# Editing a nanobody against a Bacillus thioredoxin family protein

The surface this nanobody covers is a stretch of beta strands and a neighbouring helix on a thioredoxin family protein from the Bacillus cereus group. It mixes greasy side chains with acids and histidines. All structures and binding changes here come from a computational model, and none is measured.

The target: MIQIIDFYRDGCEPCNKLSVELDKVKEAYGDKVVIDKINAETHPDIAAAHGIMGVPVIKMYVGEEVVYQGKGYHPYELLEAKIEENL

The starting nanobody: QVQLQESGGGLVQPGGSLRLSCAASGSSISSYIVGWYRQDPGKGRELVALIFTGGITVYAGSVKGRFTISRDNAKNTVYLEMSSLKPEDTAVYYCNARNLRPVADDEQFWGQGTQVTVSS

Backbone model:
């Protein structure tokens, strides 16, 4: 199982585009992935605990290990490639 | 609506261990991000540990390696296992649960707190 944390804010166009791609990931992978989408403005303590300086940011985990962290927009195909490397 | 009740606090010597429980009722805890926070008198609450819906954990630097947060969805309970306790860990410990999108972004629920005292 792969876990993805997505940090965003309201009014962030690249965040909105990334959110759509993550929805495709959830549809394609079902229970193989868990996605938590965190509004960094309304949850500043969570964002601070993860060292989030700007959005969007995704962190991808296998167990407790961060296997990928990226800033900015990610197309589905890049997300898929990272997931497949870790299944 | 989720209701949270903490238990397991108490008085312990330095180097000792305690296990805190956060029992949830009214809703399944499985859909919440759950955290433990602590508060000294006259200070704000500080994050101690978080557990995400898929089980990812985050710890404050001052407790990493000594504290472990865990989730048991079958028992509707989140735990904080505390070891190697120090006097500076003395505080009231609070459980917090947060809903995220698509439900409600700002909906948070707090327990009543449990006192942990580490006497030197």
């Amino acid at each position: 199982m792969i876990q993805i944390i997505d940090f965003y804010r309201d009014g962030c166009e690249p965040c909105n585009k990334l959110s759509v791609e993550l929805d495709k990931v959830k549809e394609a992978y079902g229970d193989k992935v868990v996605i938590d989408k965190i509004n960094a403005e309304t949850h500043p303590d969570i964002a601070a605990a993860h060292g989030i300086m700007g959005v969007p940011v995704i962190k991808m985990y296998v167990g407790e290990e961060v296997v990928y962290q990226g800033k900015g927009y990610h197309p589905y195909e890049l997300l898929e490639a990272k997931i497949e490397e870790n299944l | 609506q989720v209701q949270l009740q903490e238990s397991g606090g108490g008085l312990v010597q330095p180097g000792g261990s305690l296990r805190l429980s956060c029992a949830a009722s009214g809703s399944s805890i499985s859909s919440y991000i759950v955290g433990w926070y602590r508060q000294d008198p006259g200070k704000g609450r500080e994050l101690v540990a978080l557990i995400f819906t898929g089980g990812i954990t985050v710890y404050a630097g001052s407790v990493k390696g000594r504290f472990t947060i865990s989730r048991d969805n079958a028992k509707n309970t989140v735990y904080l296992e505390m070891s190697s306790l120090k006097p500076e860990d003395t505080a009231v410990y609070y459980c917090n649960a947060r809903n995220l999108r698509p439900v409600a972004d700002d909906e948070q629920f707090w327990g009543q707190g449990t006192q942990v005292t580490v006497s030197s």

Numbering runs sequentially along each chain, without an antibody scheme. At first, the binder's CDR2 loop lies across target Gln3, Ile5, Asp36 and His50, while CDR3 reaches target His43, Asp45 and Ile46. Every edit is to the binder, and each trial is compared with the parent sequence, the best design so far.

## p.Gly54Asp and p.Asp105Thr

Is this pair likely to make the binder stickier? No, likely far less sticky. In the parent sequence, the backbone of Gly54 in CDR2 hydrogen-bonds to target Gln3, while Asp105 in CDR3 has no steady partner. The variant cannot be placed reliably, and the two edits' effects cannot be separated.

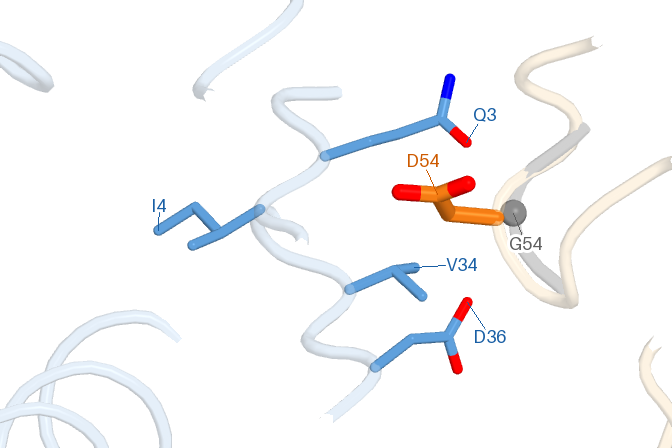
p.Gly54Asp laid onto the earlier pose near target Gln3 and Asp36, with the old side chain gray, the new one orange and target residues blue. Each close-up shows one of several predicted models, with close polar atoms joined by dashes; the text follows the consensus of the predictions, so the two can differ.

## p.Thr53Asn, p.Gly54Asn and p.Ile56Gly

Does binding get worse or better with these CDR2 edits? Much worse, most likely. Thr53 hydrogen-bonds to target Asp36, Gly54 to target Gln3, and Ile56 rests against target Gln3, Ile5 and Tyr61. With all three replaced, no convincing complex emerges.

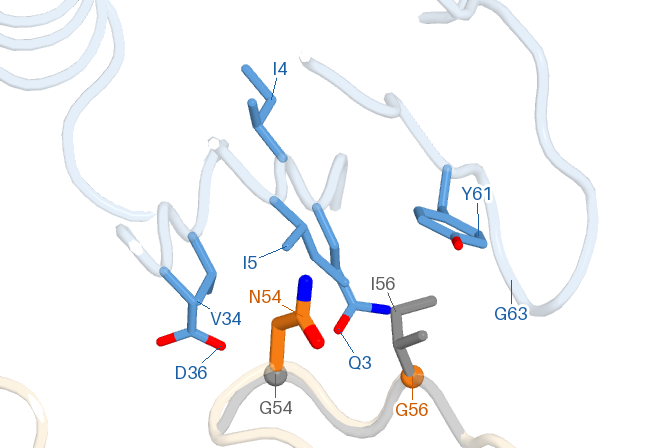
p.Gly54Asn and p.Ile56Gly laid onto the earlier pose near target Gln3, Ile5 and Tyr61.

## p.Phe52Gln, p.Arg101Ile and p.Gln108Glu

How does this variant fare against the parent sequence? It is predicted to fare better, and becomes the new parent sequence. In CDR2, Phe52 touches target Ile5, Asp36, Ile38, Ile46 and His50. Gln52 keeps only Ile5 and His50, but its amide adds a hydrogen bond to that histidine.

In CDR3, Ile101 gives up arginine's salt bridge to target Asp10, Pro102 meets target Lys37, and position 108 has no steady contact either way. The gain belongs to the edits as a group.

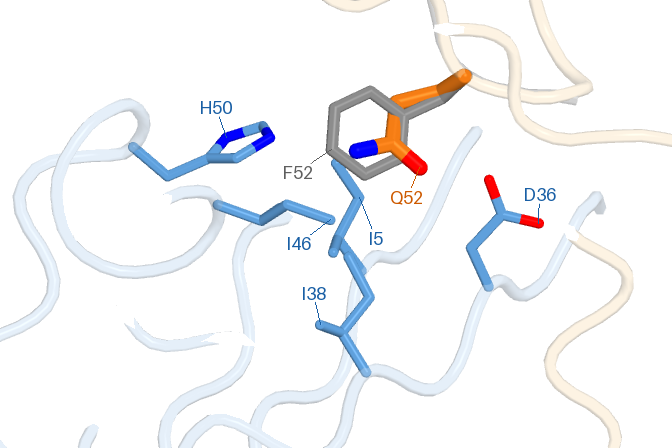
p.Phe52Gln among target Ile5, Ile38, Ile46 and His50.

## p.Gly55Leu and p.Ile56Asn

Are these edits likely to tighten the grip? No, they likely loosen it greatly. The Gly55 backbone bonds to target Gln3, and Ile56 lies against target Gln3 and Tyr61. Adding bulk at one position and polarity at the next leaves the binder's placement uncertain.

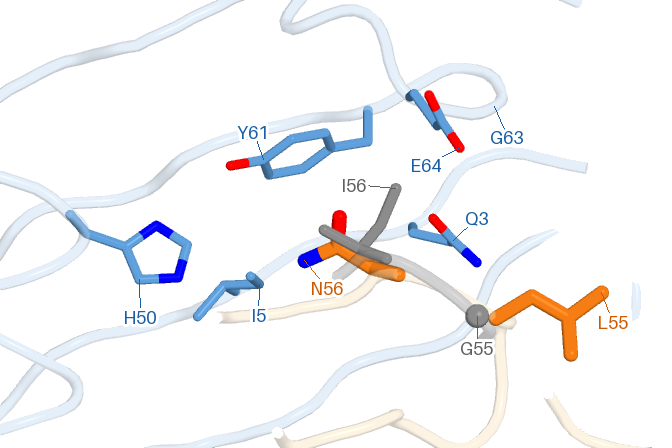
p.Gly55Leu and p.Ile56Asn near target Gln3 and Tyr61.

## p.Gly54Asn

Is binding worse or better with this edit alone? Far worse, most likely, with no dependable pose. Asparagine still has a backbone to offer target Gln3, so the trouble may be shape: glycine needs little room and allows turns that other residues resist.

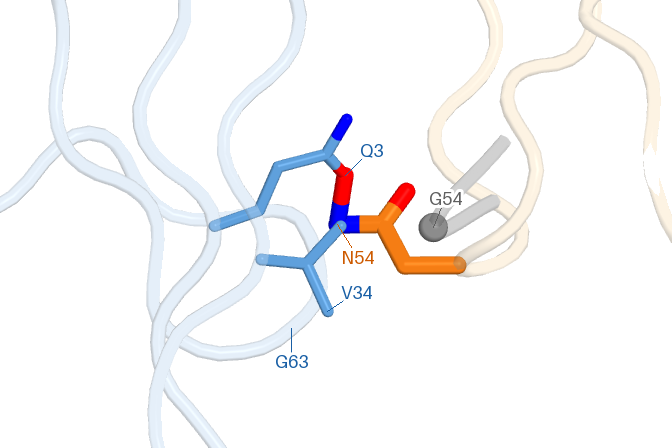
p.Gly54Asn near target Gln3 and Val34.

## p.Ile56Phe, p.Arg98Lys and p.Glu107Asp

How do these substitutions compare with the parent sequence? They are predicted to fare much worse. Ile56 touches target Gln3 and Tyr61, Arg98 in CDR3 bonds to target His43 and leans on Ile46, and Glu107 has no lasting partner. Each swap preserves greasiness or charge, yet together they yield no trustworthy complex.

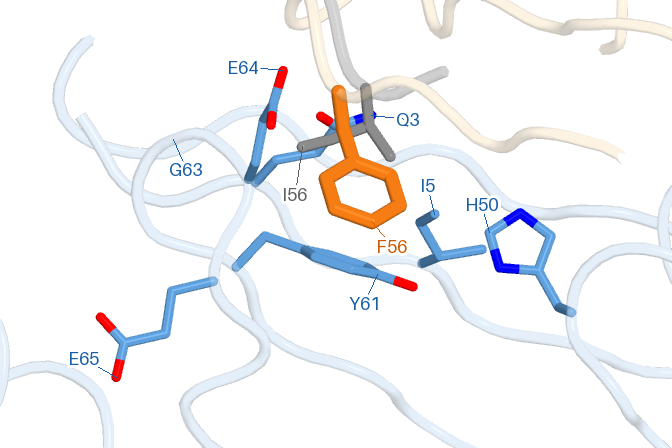
p.Ile56Phe near target Gln3, Ile5 and Tyr61.

## p.Ile33Val

Is this CDR1 edit likely to make the binder stickier? No, likely less sticky. Isoleucine and the smaller valine both just graze target Asp36, so the contacts do not explain the loss.

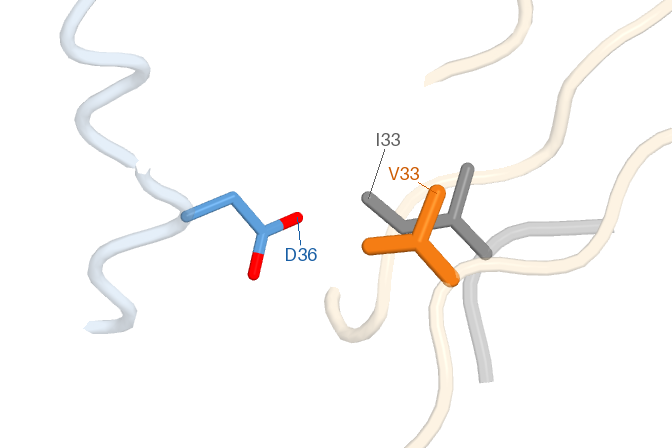
p.Ile33Val beside target Asp36.

## p.Ile56Gln

Does binding fall or rise here? It most likely falls sharply. Glutamine replaces the isoleucine lying against target Gln3 and Tyr61, and the model finds no reliable fit. Since glycine, asparagine and phenylalanine also appear in much poorer variants, this spot may need both isoleucine's greasiness and its branched shape.

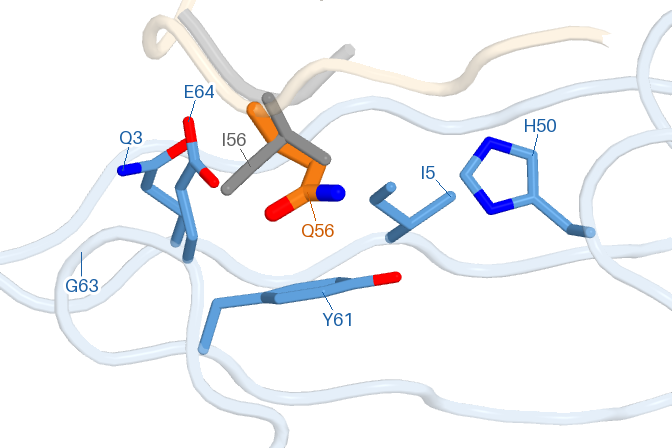
p.Ile56Gln near target Gln3 and Tyr61.

## p.Asp106Ser

How does this CDR3 edit fare? It is predicted to fare better, and is carried forward. Asp106 initially bonded to target Thr42, but by now has no steady contact, and neither does serine. Binder Pro102 also leaves target Lys37. Shedding a negative charge near an acidic target might help, but the contacts offer no explanation.

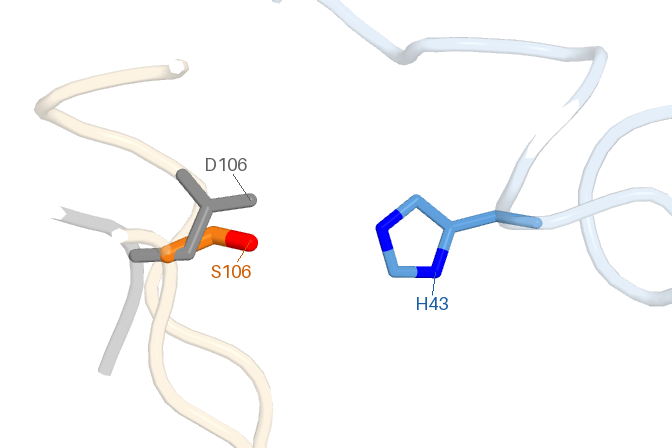
p.Asp106Ser with target His43.

## p.Gly54Tyr, p.Arg98Thr and p.Val103Trp

Is this trio likely to strengthen binding? No, it likely weakens it greatly. Gly54 bonds to target Gln3, Arg98 engages target His43, Asp45 and Ile46, and Val103 in CDR3 has no steady partner. The variant finds no convincing position. Losing Gly54 could be enough, though it is not isolated here.

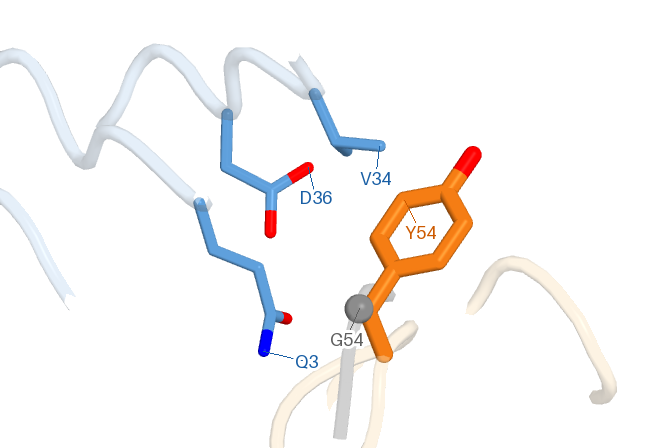
p.Gly54Tyr near target Gln3, Val34 and Asp36.

## p.Arg98Tyr and p.Leu100Ala

Does binding get worse or better with this CDR3 pair? Much better, most likely, and both edits join the parent sequence. Arg98 has a salt bridge to target Asp45, a hydrogen bond to His43 and contact with Ile46. Tyr98 instead rests against target Ile38 and His43 and bonds to the backbone of Asn39. Leu100 touches target Ile38 and His43, whereas Ala100 sits by target Tyr8 and Lys37.

Elsewhere, Ile101 reaches target Lys37 and framework Leu47 meets target Asp45 and Ile46, while binder Tyr37 and Gly55 lose their hydrogen bonds. The small alanine plausibly vacates space for the tyrosine ring, but neither edit is tested alone.

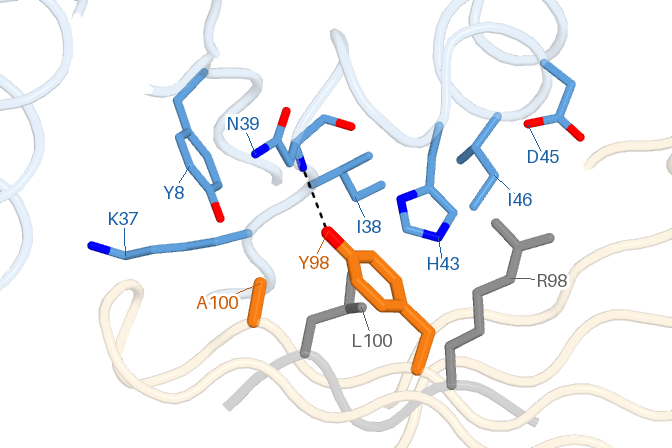
p.Arg98Tyr and p.Leu100Ala among target Tyr8, Lys37, Ile38, Asn39 and His43.

## p.Leu50Arg, p.Thr53Arg and p.Ala100Ser

How does this variant compare? It is predicted to fare far worse. Arg50 in CDR2 touches target Ile46, as leucine does. Arg53 trades threonine's side-chain hydrogen bond to target Asp36 for a salt bridge and reaches Val34 and Ile35. Ser100 swaps contact with target Tyr8 and Lys37 for a bond to the Lys37 backbone.

Meanwhile, binder Ile33 and Tyr98 lose target Ile38, and Gln52 loses its bond to target His50. The new polar links apparently cannot pay for the disturbed fit.

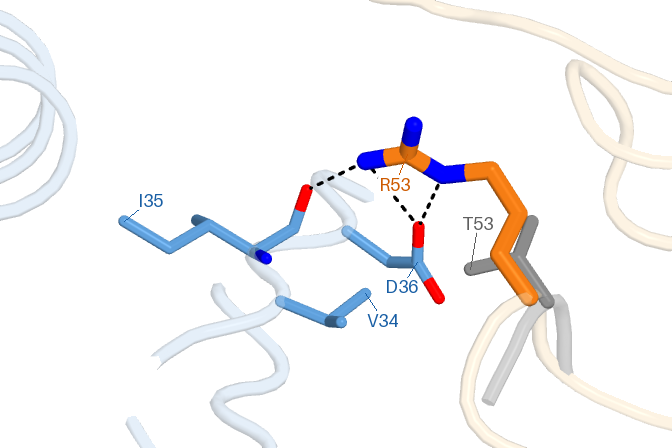
p.Thr53Arg beside target Val34, Ile35 and Asp36.

## p.Leu50Tyr

Is tyrosine likely to make the binder stickier? No, likely much less sticky. It keeps leucine's contact with target Ile46 and adds a hydrogen bond to target His50, but binder Gln52 loses its own bond to that histidine. The same loss accompanies Arg50, suggesting that larger residues here unsettle Gln52.

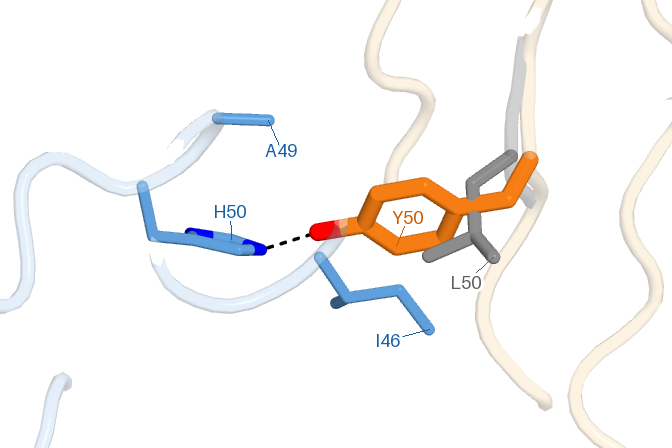
p.Leu50Tyr near target Ile46, Ala49 and His50.

## p.Val103Arg

Is binding worse or better with arginine here? Most likely neither, so the parent sequence stays. Val103 now touches target Tyr8. Arginine keeps that contact, forms a salt bridge with target Asp6 and bonds to the Cys15 backbone. It also nears the positive target Lys37, and repulsion may cancel the gains.

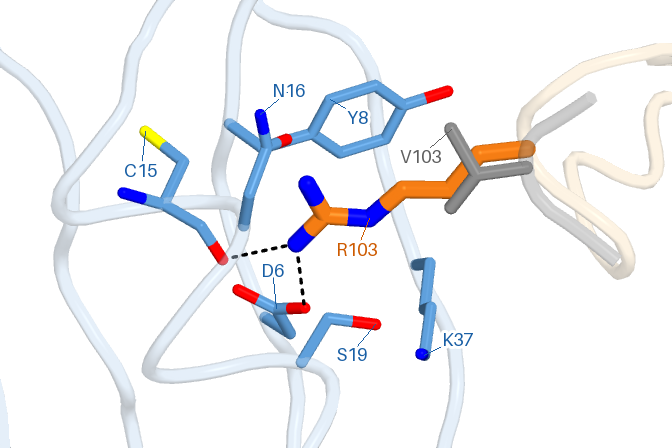
p.Val103Arg among target Asp6, Tyr8, Cys15 and Lys37.

## p.Glu108Ile

How does this edit fare? It is predicted to fare worse. Glu108 now hydrogen-bonds to target His43, which isoleucine can only lean against. Binder Ala100 shifts from target Tyr8 toward Asp36 and the Lys37 backbone, and Ile101 loses target Lys37. The glutamate may help hold CDR3 in place.

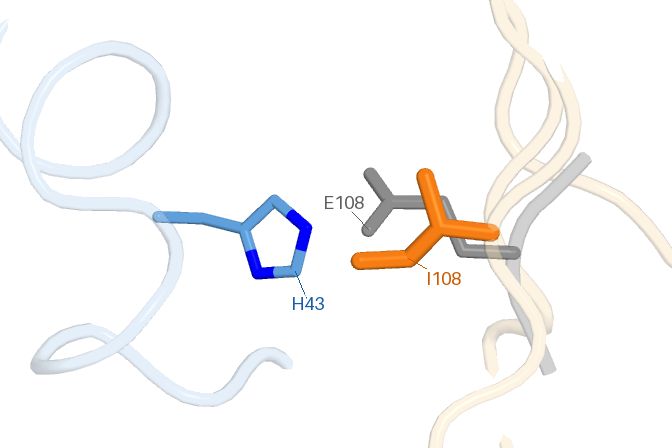
p.Glu108Ile beside target His43.

## p.Ile101Asp and p.Glu108His

Is this pair likely to improve the grip? No, it likely weakens it. Asp101 loses isoleucine's contact with target Lys37 and forms no steady salt bridge, despite the opposite charges. His108 touches target His43 without glutamate's hydrogen bond. Binder Leu47 also leaves target Asp45 and Ile46. Either edit could be responsible.

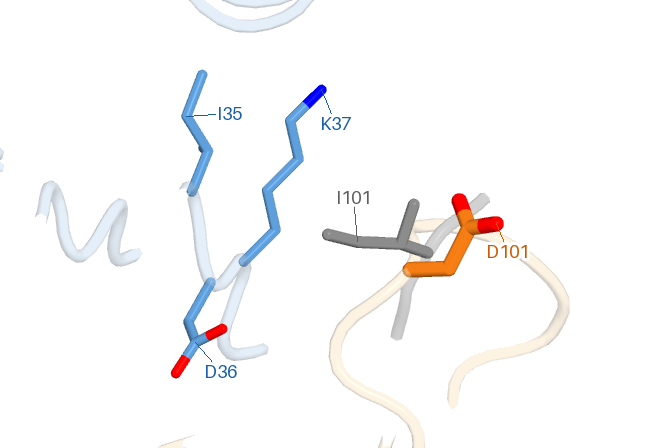
p.Ile101Asp near target Asp36 and Lys37.

## p.Gly55Leu, p.Tyr98His and p.Glu108Asn

Does binding get worse or better with these three? Much worse, most likely. Leu55 only brushes target Gln3, like glycine, and Asn108 keeps the hydrogen bond to target His43. His98 touches target His43 and Ile46 but loses tyrosine's hold on Ile38 and the Asn39 backbone. That is a plausible cause, though Ala100 also shifts and Ile101 leaves target Lys37.

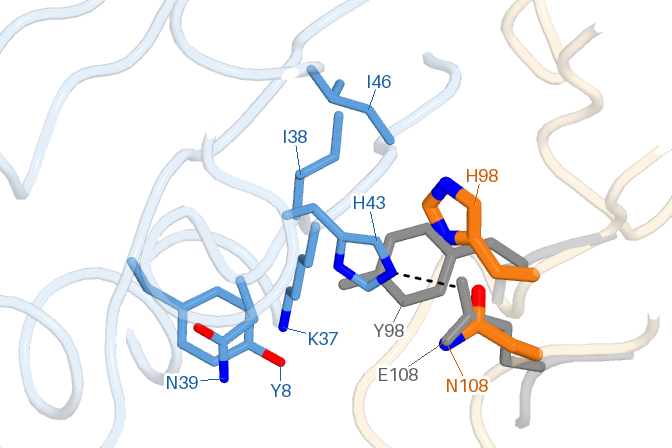
p.Tyr98His and p.Glu108Asn near target Ile38, Asn39 and His43.

## p.Gly54Ser, p.Tyr98Ile and p.Ala100His

How does this combination compare? It is predicted to fare far worse. Ser54 touches target Gln3 without glycine's backbone bond. Ile98 keeps target His43 but loses Ile38 and Asn39. His100 moves from target Tyr8 to Asp36 and the Lys37 backbone, while Ile101 and Val103 lose their contacts. With both loops disturbed, no single edit takes the blame.

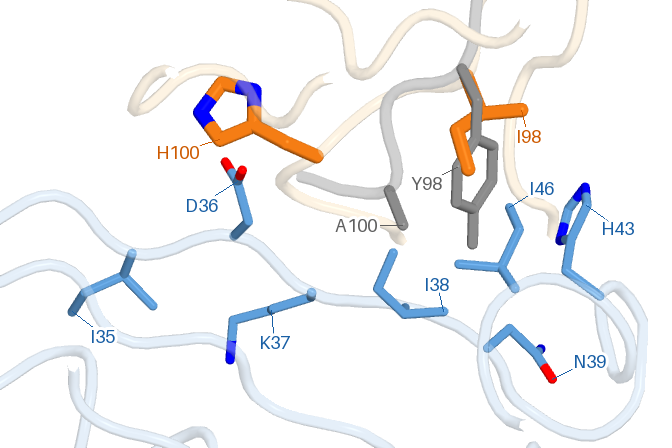
p.Tyr98Ile and p.Ala100His near target Asp36, Lys37, Ile38 and His43.

## p.Val58Lys and p.Ile101Val

Are these edits likely to make the binder stickier? No, binding is likely about unchanged, and neither is kept. Lys58 in CDR2 retains valine's contacts with target Ala49 and His50 and bonds to Tyr61, but approaches the positive target Lys59. Val101 keeps target Lys37 and adds Asp36, to which binder Gln52 now bonds. Repulsion may offset the additions.

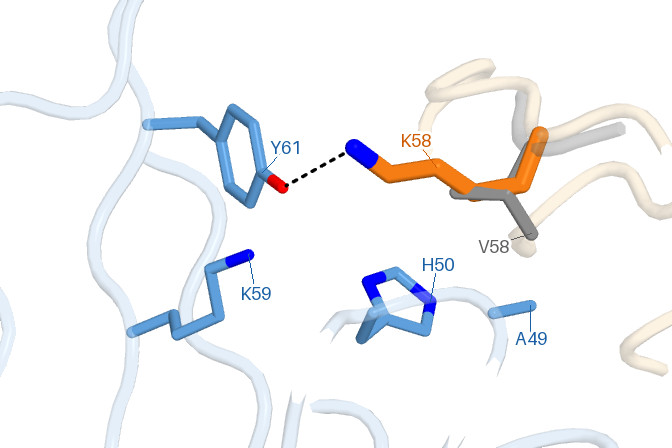
p.Val58Lys near target Ala49, His50, Lys59 and Tyr61.

## What this target wants

The best design carries p.Phe52Gln, p.Arg98Tyr, p.Leu100Ala, p.Arg101Ile, p.Asp106Ser and p.Gln108Glu. It is predicted to bind far better than the start, with a confidently modelled interface.

Its sequence: QVQLQESGGGLVQPGGSLRLSCAASGSSISSYIVGWYRQDPGKGRELVALIQTGGITVYAGSVKGRFTISRDNAKNTVYLEMSSLKPEDTAVYYCNAYNAIPVADSEEFWGQGTQVTVSS

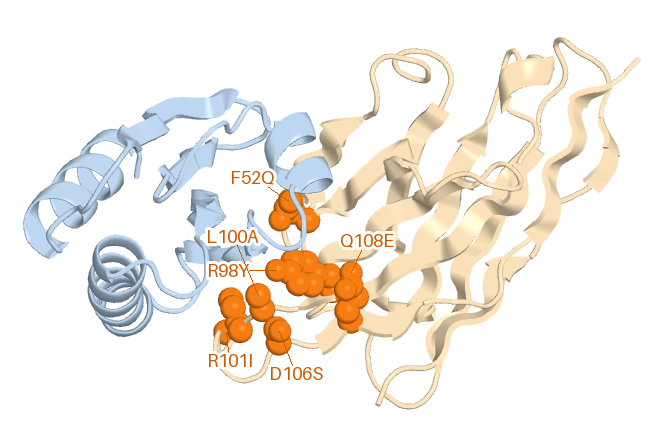
The final complex, with the target pale blue, the binder pale orange and side chains that differ from the start as orange spheres.

Around CDR2, the predictions favor a close fit: glycine at binder position 54 for target Gln3, isoleucine at 56 against target Tyr61, and leucine at 50 against target Ile46. Gln52 and Thr53 supply hydrogen bonds to target His50 and Asp36, though neither is tested alone. In CDR1, isoleucine at 33 is preferred to valine.

In CDR3, they favor tyrosine at 98 paired with alanine at 100, covering target Ile38, Asn39, His43 and Tyr8. They also favor a greasy residue at 101 beside target Lys37, serine over aspartate at 106, and glutamate at 108 for target His43.

The predictions argue against a side chain at 54, replacing Ile56 or enlarging Leu50. Extra salt bridges and hydrogen bonds bring no predicted gain here when they come with displaced neighbours or a positive charge beside a target lysine.